Q: What is the target, and how does the starting design sit on it?

A: The target is a DUF493 domain-containing protein from Deferribacter, possibly just one domain of it.

Target: MKGIDKQKIKDLIDFPVIYTFKIIGVNSDSFILDVEGIFSQKEILSLKWEKSRLNKYISATVIVEISNEDELIAYYEKIKAIKEVKYFL

Starting binder, a 76-residue minibinder: EINLKKIKKILKEFAEKMSQGSYELVEIKLYLKSNKKERKEVKKFLEKEANKYSSKIFDEKADDIAFKLRSIIDVL

Here is the predicted structure of the unmutated complex.
């Protein structure tokens, strides 16, 4: 992800923050394991899985505490790198 | 510069175009996190759009768009 403005992030939100990621990808065991692996070193406050109507996609809703803007960006870079990810927020 | 009309357009297009994401979407998410009234209005707009797509019978693309719209609502 090119050019994210750390100062703009700092202007928009105070850290530490309870942050929710939404990660959608192919409904496969490997995608699920990849998502869980990203957060394996973190205390997960909430993790919910939801399948699309035809079971084609699966969505992870992950709530964690994020300590600073560098950590936030690092998680987005890891999520973007997931092989079967379709979109994330 | 982002205003509410532009935010709605960006989020709707993100869902409809099946795009992966961008720094602009992260900025919008963070902005709305700090702006409760605008967040509620955007959620109402997106729910209305999602209901339109999910009401289309036998349309897999419409189902995927509705799912993505509701996924946006869940993180706001």
């Amino acid at each position: 992800m090119k050019g994210i403005d750390k100062q703009k992030i700092k202007d928009l939100i105070d850290f530490p923050v309870i942050y929710t990621f939404k990660i959608i990808g192919v409904n496969s065991d490997s995608f699920i394991l990849d998502v869980e692996g990203i957060f394996s070193q973190k205390e997960i406050l909430s993790l919910k899985w939801e399948k699309s109507r035809l079971n084609k996609y699966i969505s992870a809703t992950v709530i964690v505490e994020i300590s600073n803007e560098d950590e936030l960006i690092a998680y987005y870079e890891k999520i973007k790198a997931i092989k079967e990810v379709k979109y994330f927020l | 510069e982002i205003n509410l009309k532009k935010i709605k357009k960006i989020l709707k297009e993100f869902a409809e175009k099946m795009s992966q994401g961008s720094y602009e979407l992260v900025e919008i998410k963070l902005y709305l996190k700090s702006n409760k009234k605008e967040r509620k209005e955007v959620k109402k707009f997106l729910e209305k759009e999602a209901n339109k797509y999910s009401s289309k019978i036998f349309d897999e693309k419409a189902d995927d768009i509705a799912f993505k719209l509701r996924s946006i609502i869940d993180v706001l």

The binder's second helix lies against the target's N-terminal region, Y19 and Y76, while its fourth crosses the target's strands. All structures and outcomes here come from comparing predicted interfaces, not from measurement.

Q: What does G21P do in the binder's loop before helix 2, where glycine grazes target F88?

A: It is predicted to be neutral, so the start remains the running best. Proline meets target V85 and F88, but binder Q20 loses its backbone hydrogen bond to F88, perhaps an even trade.

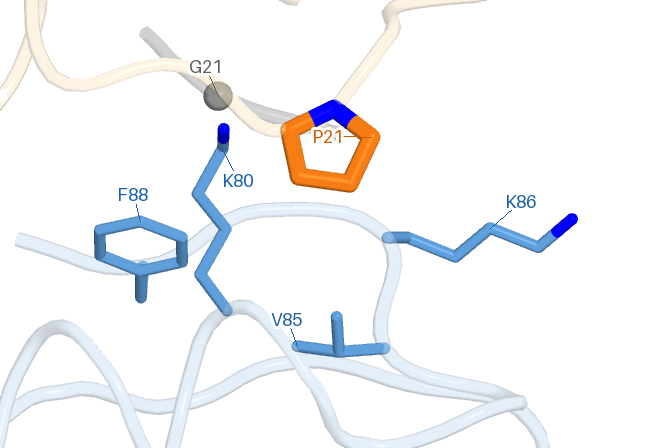
G21P near target V85 and F88, with the old side chain gray, the new one orange and target residues blue. Only one of the repeated predictions is pictured each time, with dashes for its possible hydrogen bonds; only those that persist from model to model count as bonds in the text.

Q: What about Q20Y, V26L and L30Y? Binder Q20 bonds to target F88, V26 touches Y76, and L30 nestles among I9, L12, I13 and Y19.

A: Computed binding goes down. Y20 lacks the backbone bond, L26 trades target Y76 for L12 and Y19, and Y30 loses I9. Larger side chains may crowd helix 2, though no single substitution can be blamed.

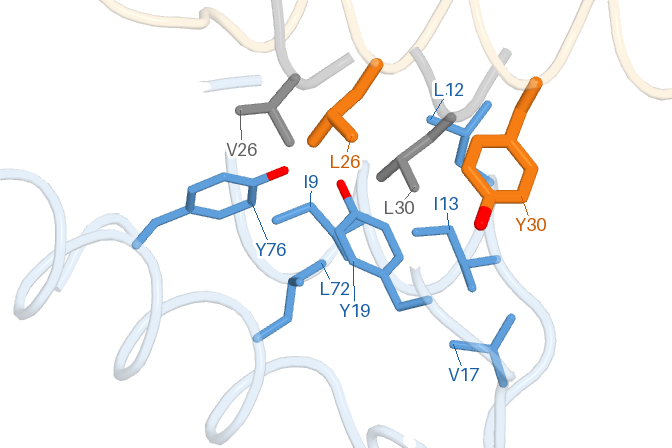
L30Y and V26L near target L12, I13, Y19 and Y76.

Q: And F14Y with F67Y? Binder F14, in helix 1, touches target Y87 and L89; F67, in helix 4, covers I24, K51, S52 and S59.

A: Computed binding holds steady, and neither is kept. Y14 retains only target Y87, while Y67 adds hydrogen bonds to S59 and the E50 backbone. Binder Q20 leaves F88, possibly offsetting those gains.

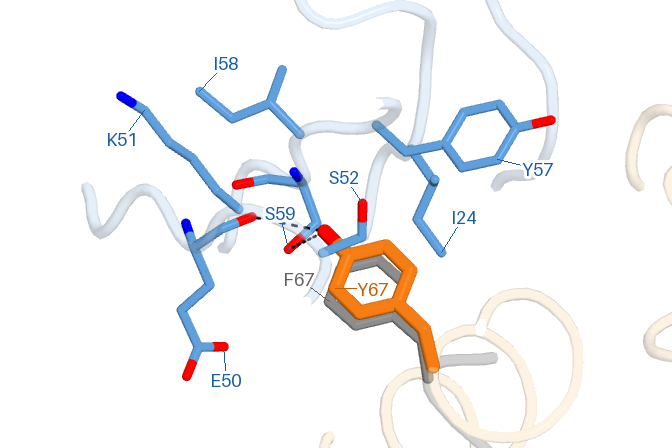
F67Y near target I24, E50 and S59.

Q: How does L30V alone fare, shrinking the leucine against target I9, L12, I13 and Y19?

A: The prediction is neutral. Valine still reaches target L12 and I13, which suggests a small hydrophobic group suffices here.

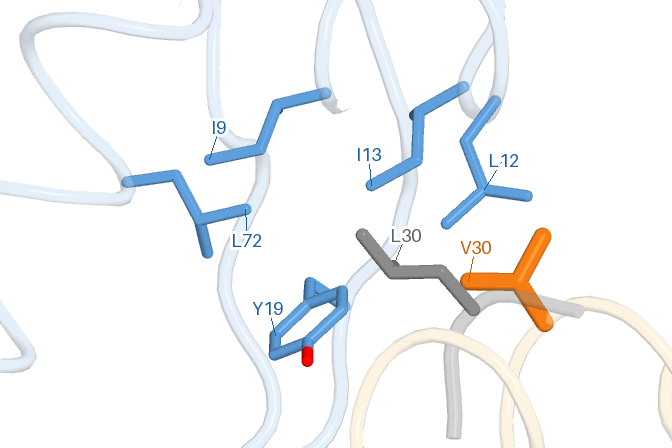
L30V near target L12 and I13.

Q: What of Y23W with D64N? Binder Y23 touches target G3 and I4 and hydrogen-bonds to E77; D64 touches Y57 and forms a salt bridge with K56.

A: Computed binding is essentially unchanged. W23 lies against target M1 and I4, and N64 only brushes Y57. Both lost polar links appear dispensable, perhaps because water competes for them.

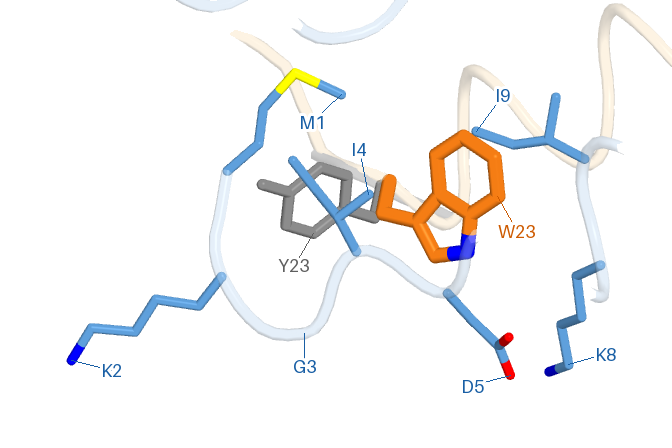
Y23W near target M1 and I4.

Q: Suppose F14Y comes with E27G? Binder F14 touches target Y87 and L89, and E27 pairs with K8.

A: This design is predicted to be deleterious. Y14 keeps target Y87, but G27 has no stable contact. Since F14Y was tolerated earlier, suspicion falls on glycine, which removes a salt bridge and tends to destabilize helices.

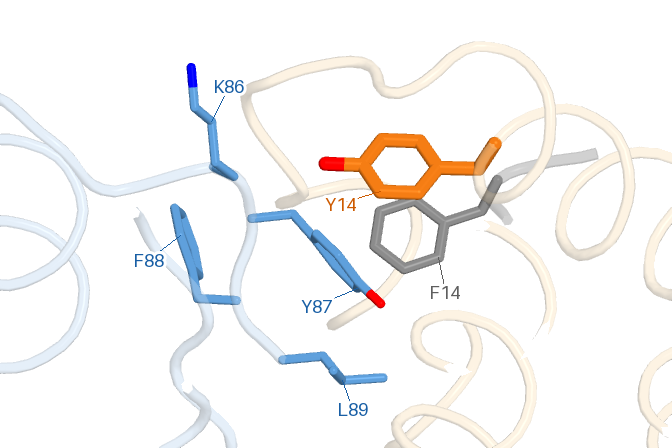
F14Y near target Y87 and L89.

Q: What happens with K29E and S71D? Binder K29 hydrogen-bonds to target Y19, Y76 and the backbones of T20 and L89; S71 touches K22.

A: Computed binding falls. D71 gains a salt bridge with target K22 and a hydrogen bond to Y87, but E29 loses the lysine's network. Glutamate cannot donate those hydrogen bonds, the likelier cause.

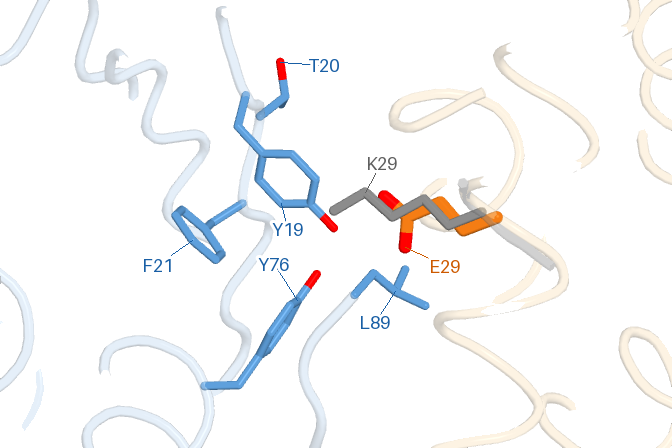
K29E near target Y19, T20, Y76 and L89.

Q: And Y23I with K29Y, replacing the binder's contacts with target G3, I4 and E77, and that same lysine network?

A: The pair is predicted to be deleterious. I23 finds target M1, I4 and Y76, but Y29 merely skims Y19 and T20. A rigid ring probably cannot replace lysine's flexible reach and charged tip.

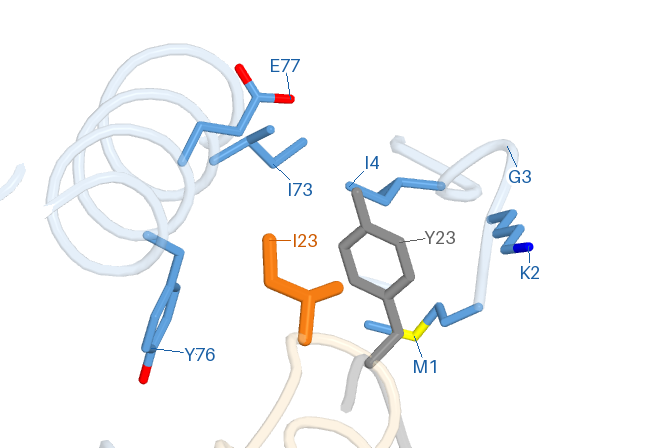
Y23I near target M1, I4 and Y76.

Q: How about F14L and E60D? Binder F14 rests on target Y87 and L89; E60 touches L54 and pairs with K56.

A: Computed binding drops. L14 loses regular contact, and D60 keeps target L54 without the salt bridge. Shorter reach at either position could be responsible.

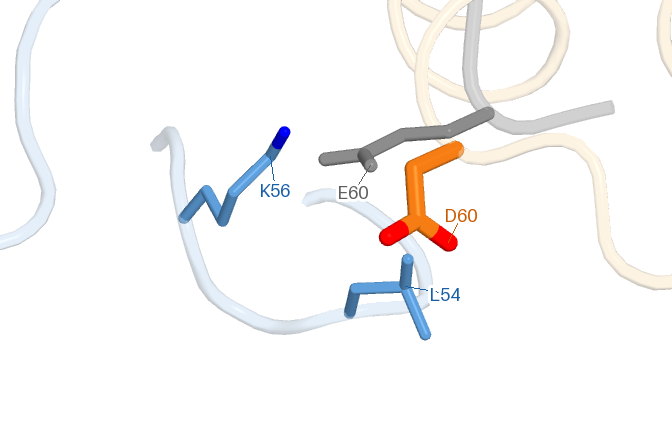
E60D near target L54 and K56.

Q: What does Y23L do alone, where tyrosine meets target G3, I4 and E77?

A: It is predicted to be neutral. Leucine keeps just target I4, so hydrophobic contact seems sufficient without the bond to E77.

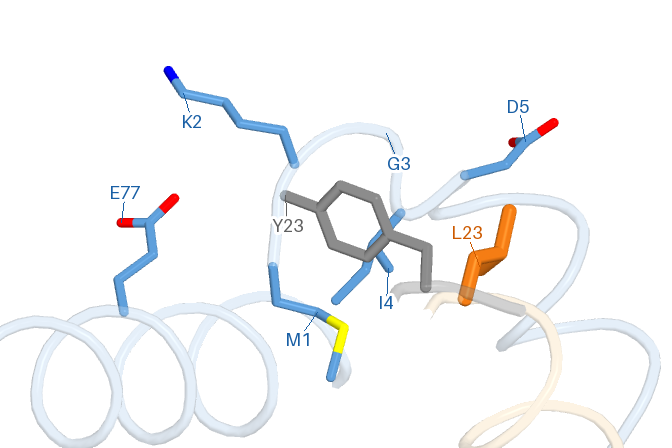
Y23L near target I4 and E77.

Q: What about Q20P with K29R? Binder Q20 bonds to the target F88 backbone, and K29 links Y19, Y76, T20 and L89.

A: Computed binding goes down. P20 loses the backbone bond, and R29 keeps the hydrogen bonds but not the close packing with target L89. Proline may distort the loop, or arginine may fit less well; this design cannot separate them.

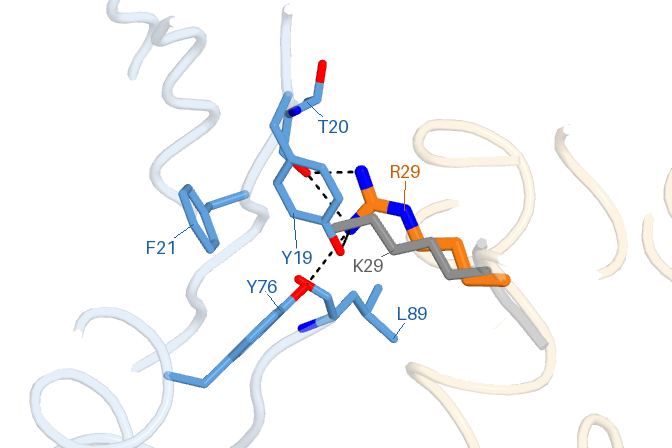
K29R near target Y19, T20, Y76 and L89.

Q: And V26Q, at the binder valine touching target Y76?

A: It is predicted to be deleterious, so the start is still the running best. Glutamine keeps target Y76 and adds I4, so contacts alone don't explain this. A longer, polar side chain may suit this hydrophobic spot poorly.

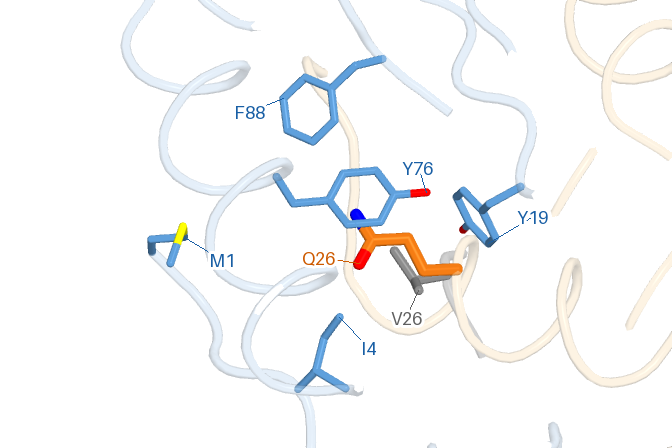
V26Q near target I4 and Y76.

Q: What does K68S do in helix 4, where the binder's lysine leans on target Y87?

A: Computed binding goes up, making this the running best. Serine hydrogen-bonds to target Y87. Binder M18 now reaches Y57 and Y87, and G21 bonds to the K86 backbone, while F14's packing and Q20's backbone bond go. The smaller residue may let this region settle closer.

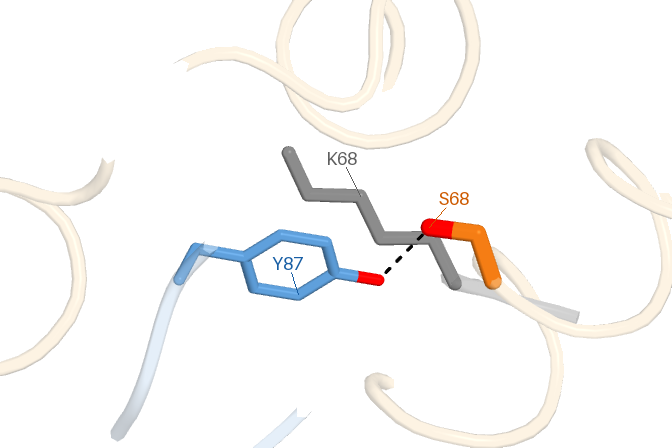
K68S beside target Y87.

Q: On that background, what of V26H, F67M and S71R? Binder V26 now touches target I4, Y76 and F88; F67 spans E50 to S52 and Y57 to S59; S71 touches I24.

A: Computed binding falls sharply, and the binder shifts position. H26 moves to target L72, M67 has no lasting contact, and R71 touches K22, I24 and Y87. Losing both the compact valine and the aromatic ring plausibly unseats the helices, but all these substitutions are rejected together.

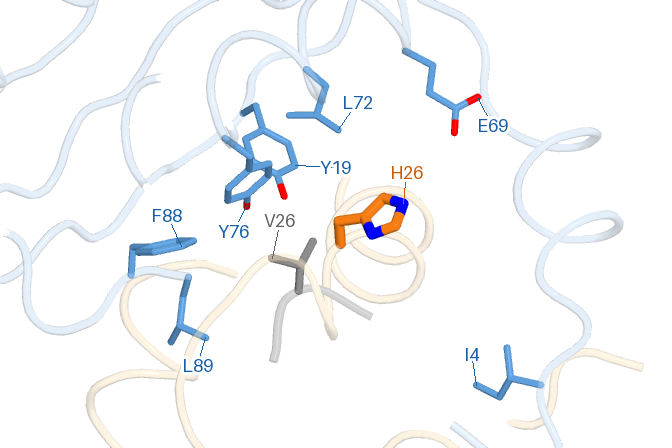
V26H near target L72, Y76 and F88.

Q: What about Y31S with F67W? Binder Y31 scarcely reaches target L12, and F67 lies across those same strands.

A: The pair is predicted to be beneficial and becomes the running best. S31 remains peripheral, while W67 adds target I24 and a hydrogen bond to the K51 backbone. The broad indole and its NH are the likelier source, though not isolated.

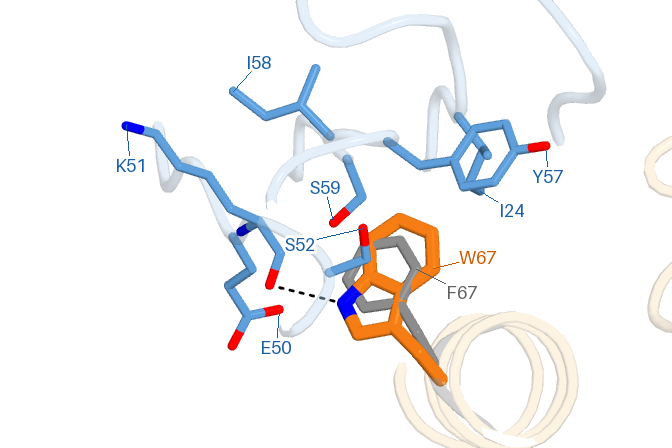
F67W near target I24, K51, Y57 and S59.

Q: And F14Y, G21P and S71N together? Binder F14 now only brushes target Y87, G21 bonds to the K86 backbone, and S71 touches I24.

A: Computed binding rises, and all are carried forward. Y14 stays marginal, P21 swaps the backbone bond for contact with target V85 and F88, and N71 hydrogen-bonds to K22 and S59. The first two appeared in neutral designs, which points toward the asparagine, but the background has changed since.

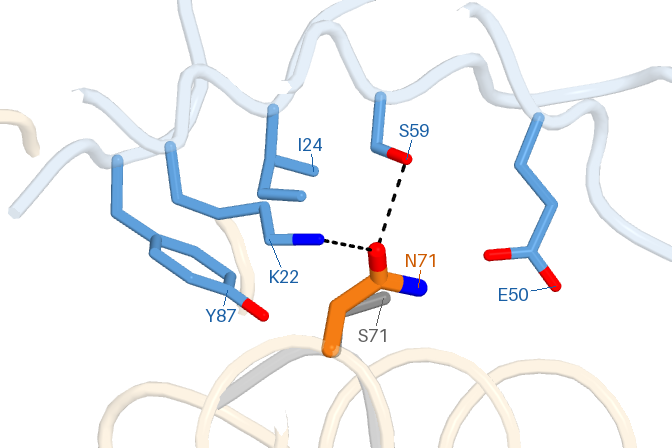
S71N near target K22, I24 and S59.

Q: Which design is best overall?

A: That last one, carrying F14Y, G21P, Y31S, F67W, K68S and S71N. Its predicted binding is far better than the start's, and its interface is modelled with confidence.

Final binder: EINLKKIKKILKEYAEKMSQPSYELVEIKLSLKSNKKERKEVKKFLEKEANKYSSKIFDEKADDIAWSLRNIIDVL

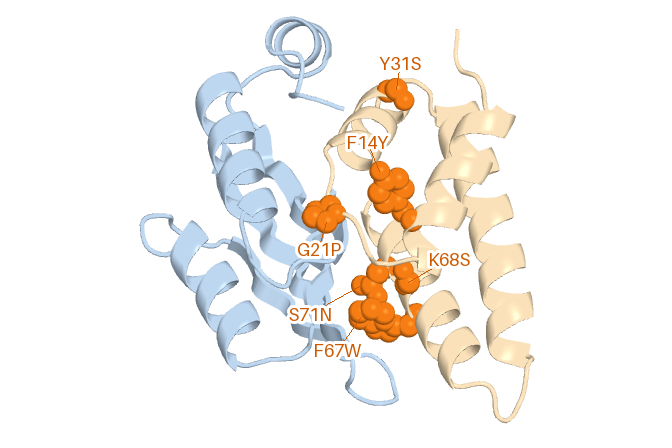
The whole final complex, target pale blue and binder pale orange, with side chains that differ from the start as orange spheres.

Q: What does this target want from a binder?

A: On helix 4, the predictions favor a large aromatic at binder position 67, over target I24, K51 and S59, and a small hydrogen-bonding residue at 68, beside target Y87. Asparagine at 71 appears to suit target K22 and S59. On helix 2, they favor compact, hydrophobic V26 against target Y76, and K29 bonding to target Y19 and the T20 and L89 backbones. Binder positions 23 and 30 tolerate some hydrophobic alternatives.

The predictions argue against longer or polar residues at 26. More tentatively, because these changes came in combinations, they disfavor replacing K29, glycine at 27, shortening E60, losing the ring at 67 and putting a charge at 71.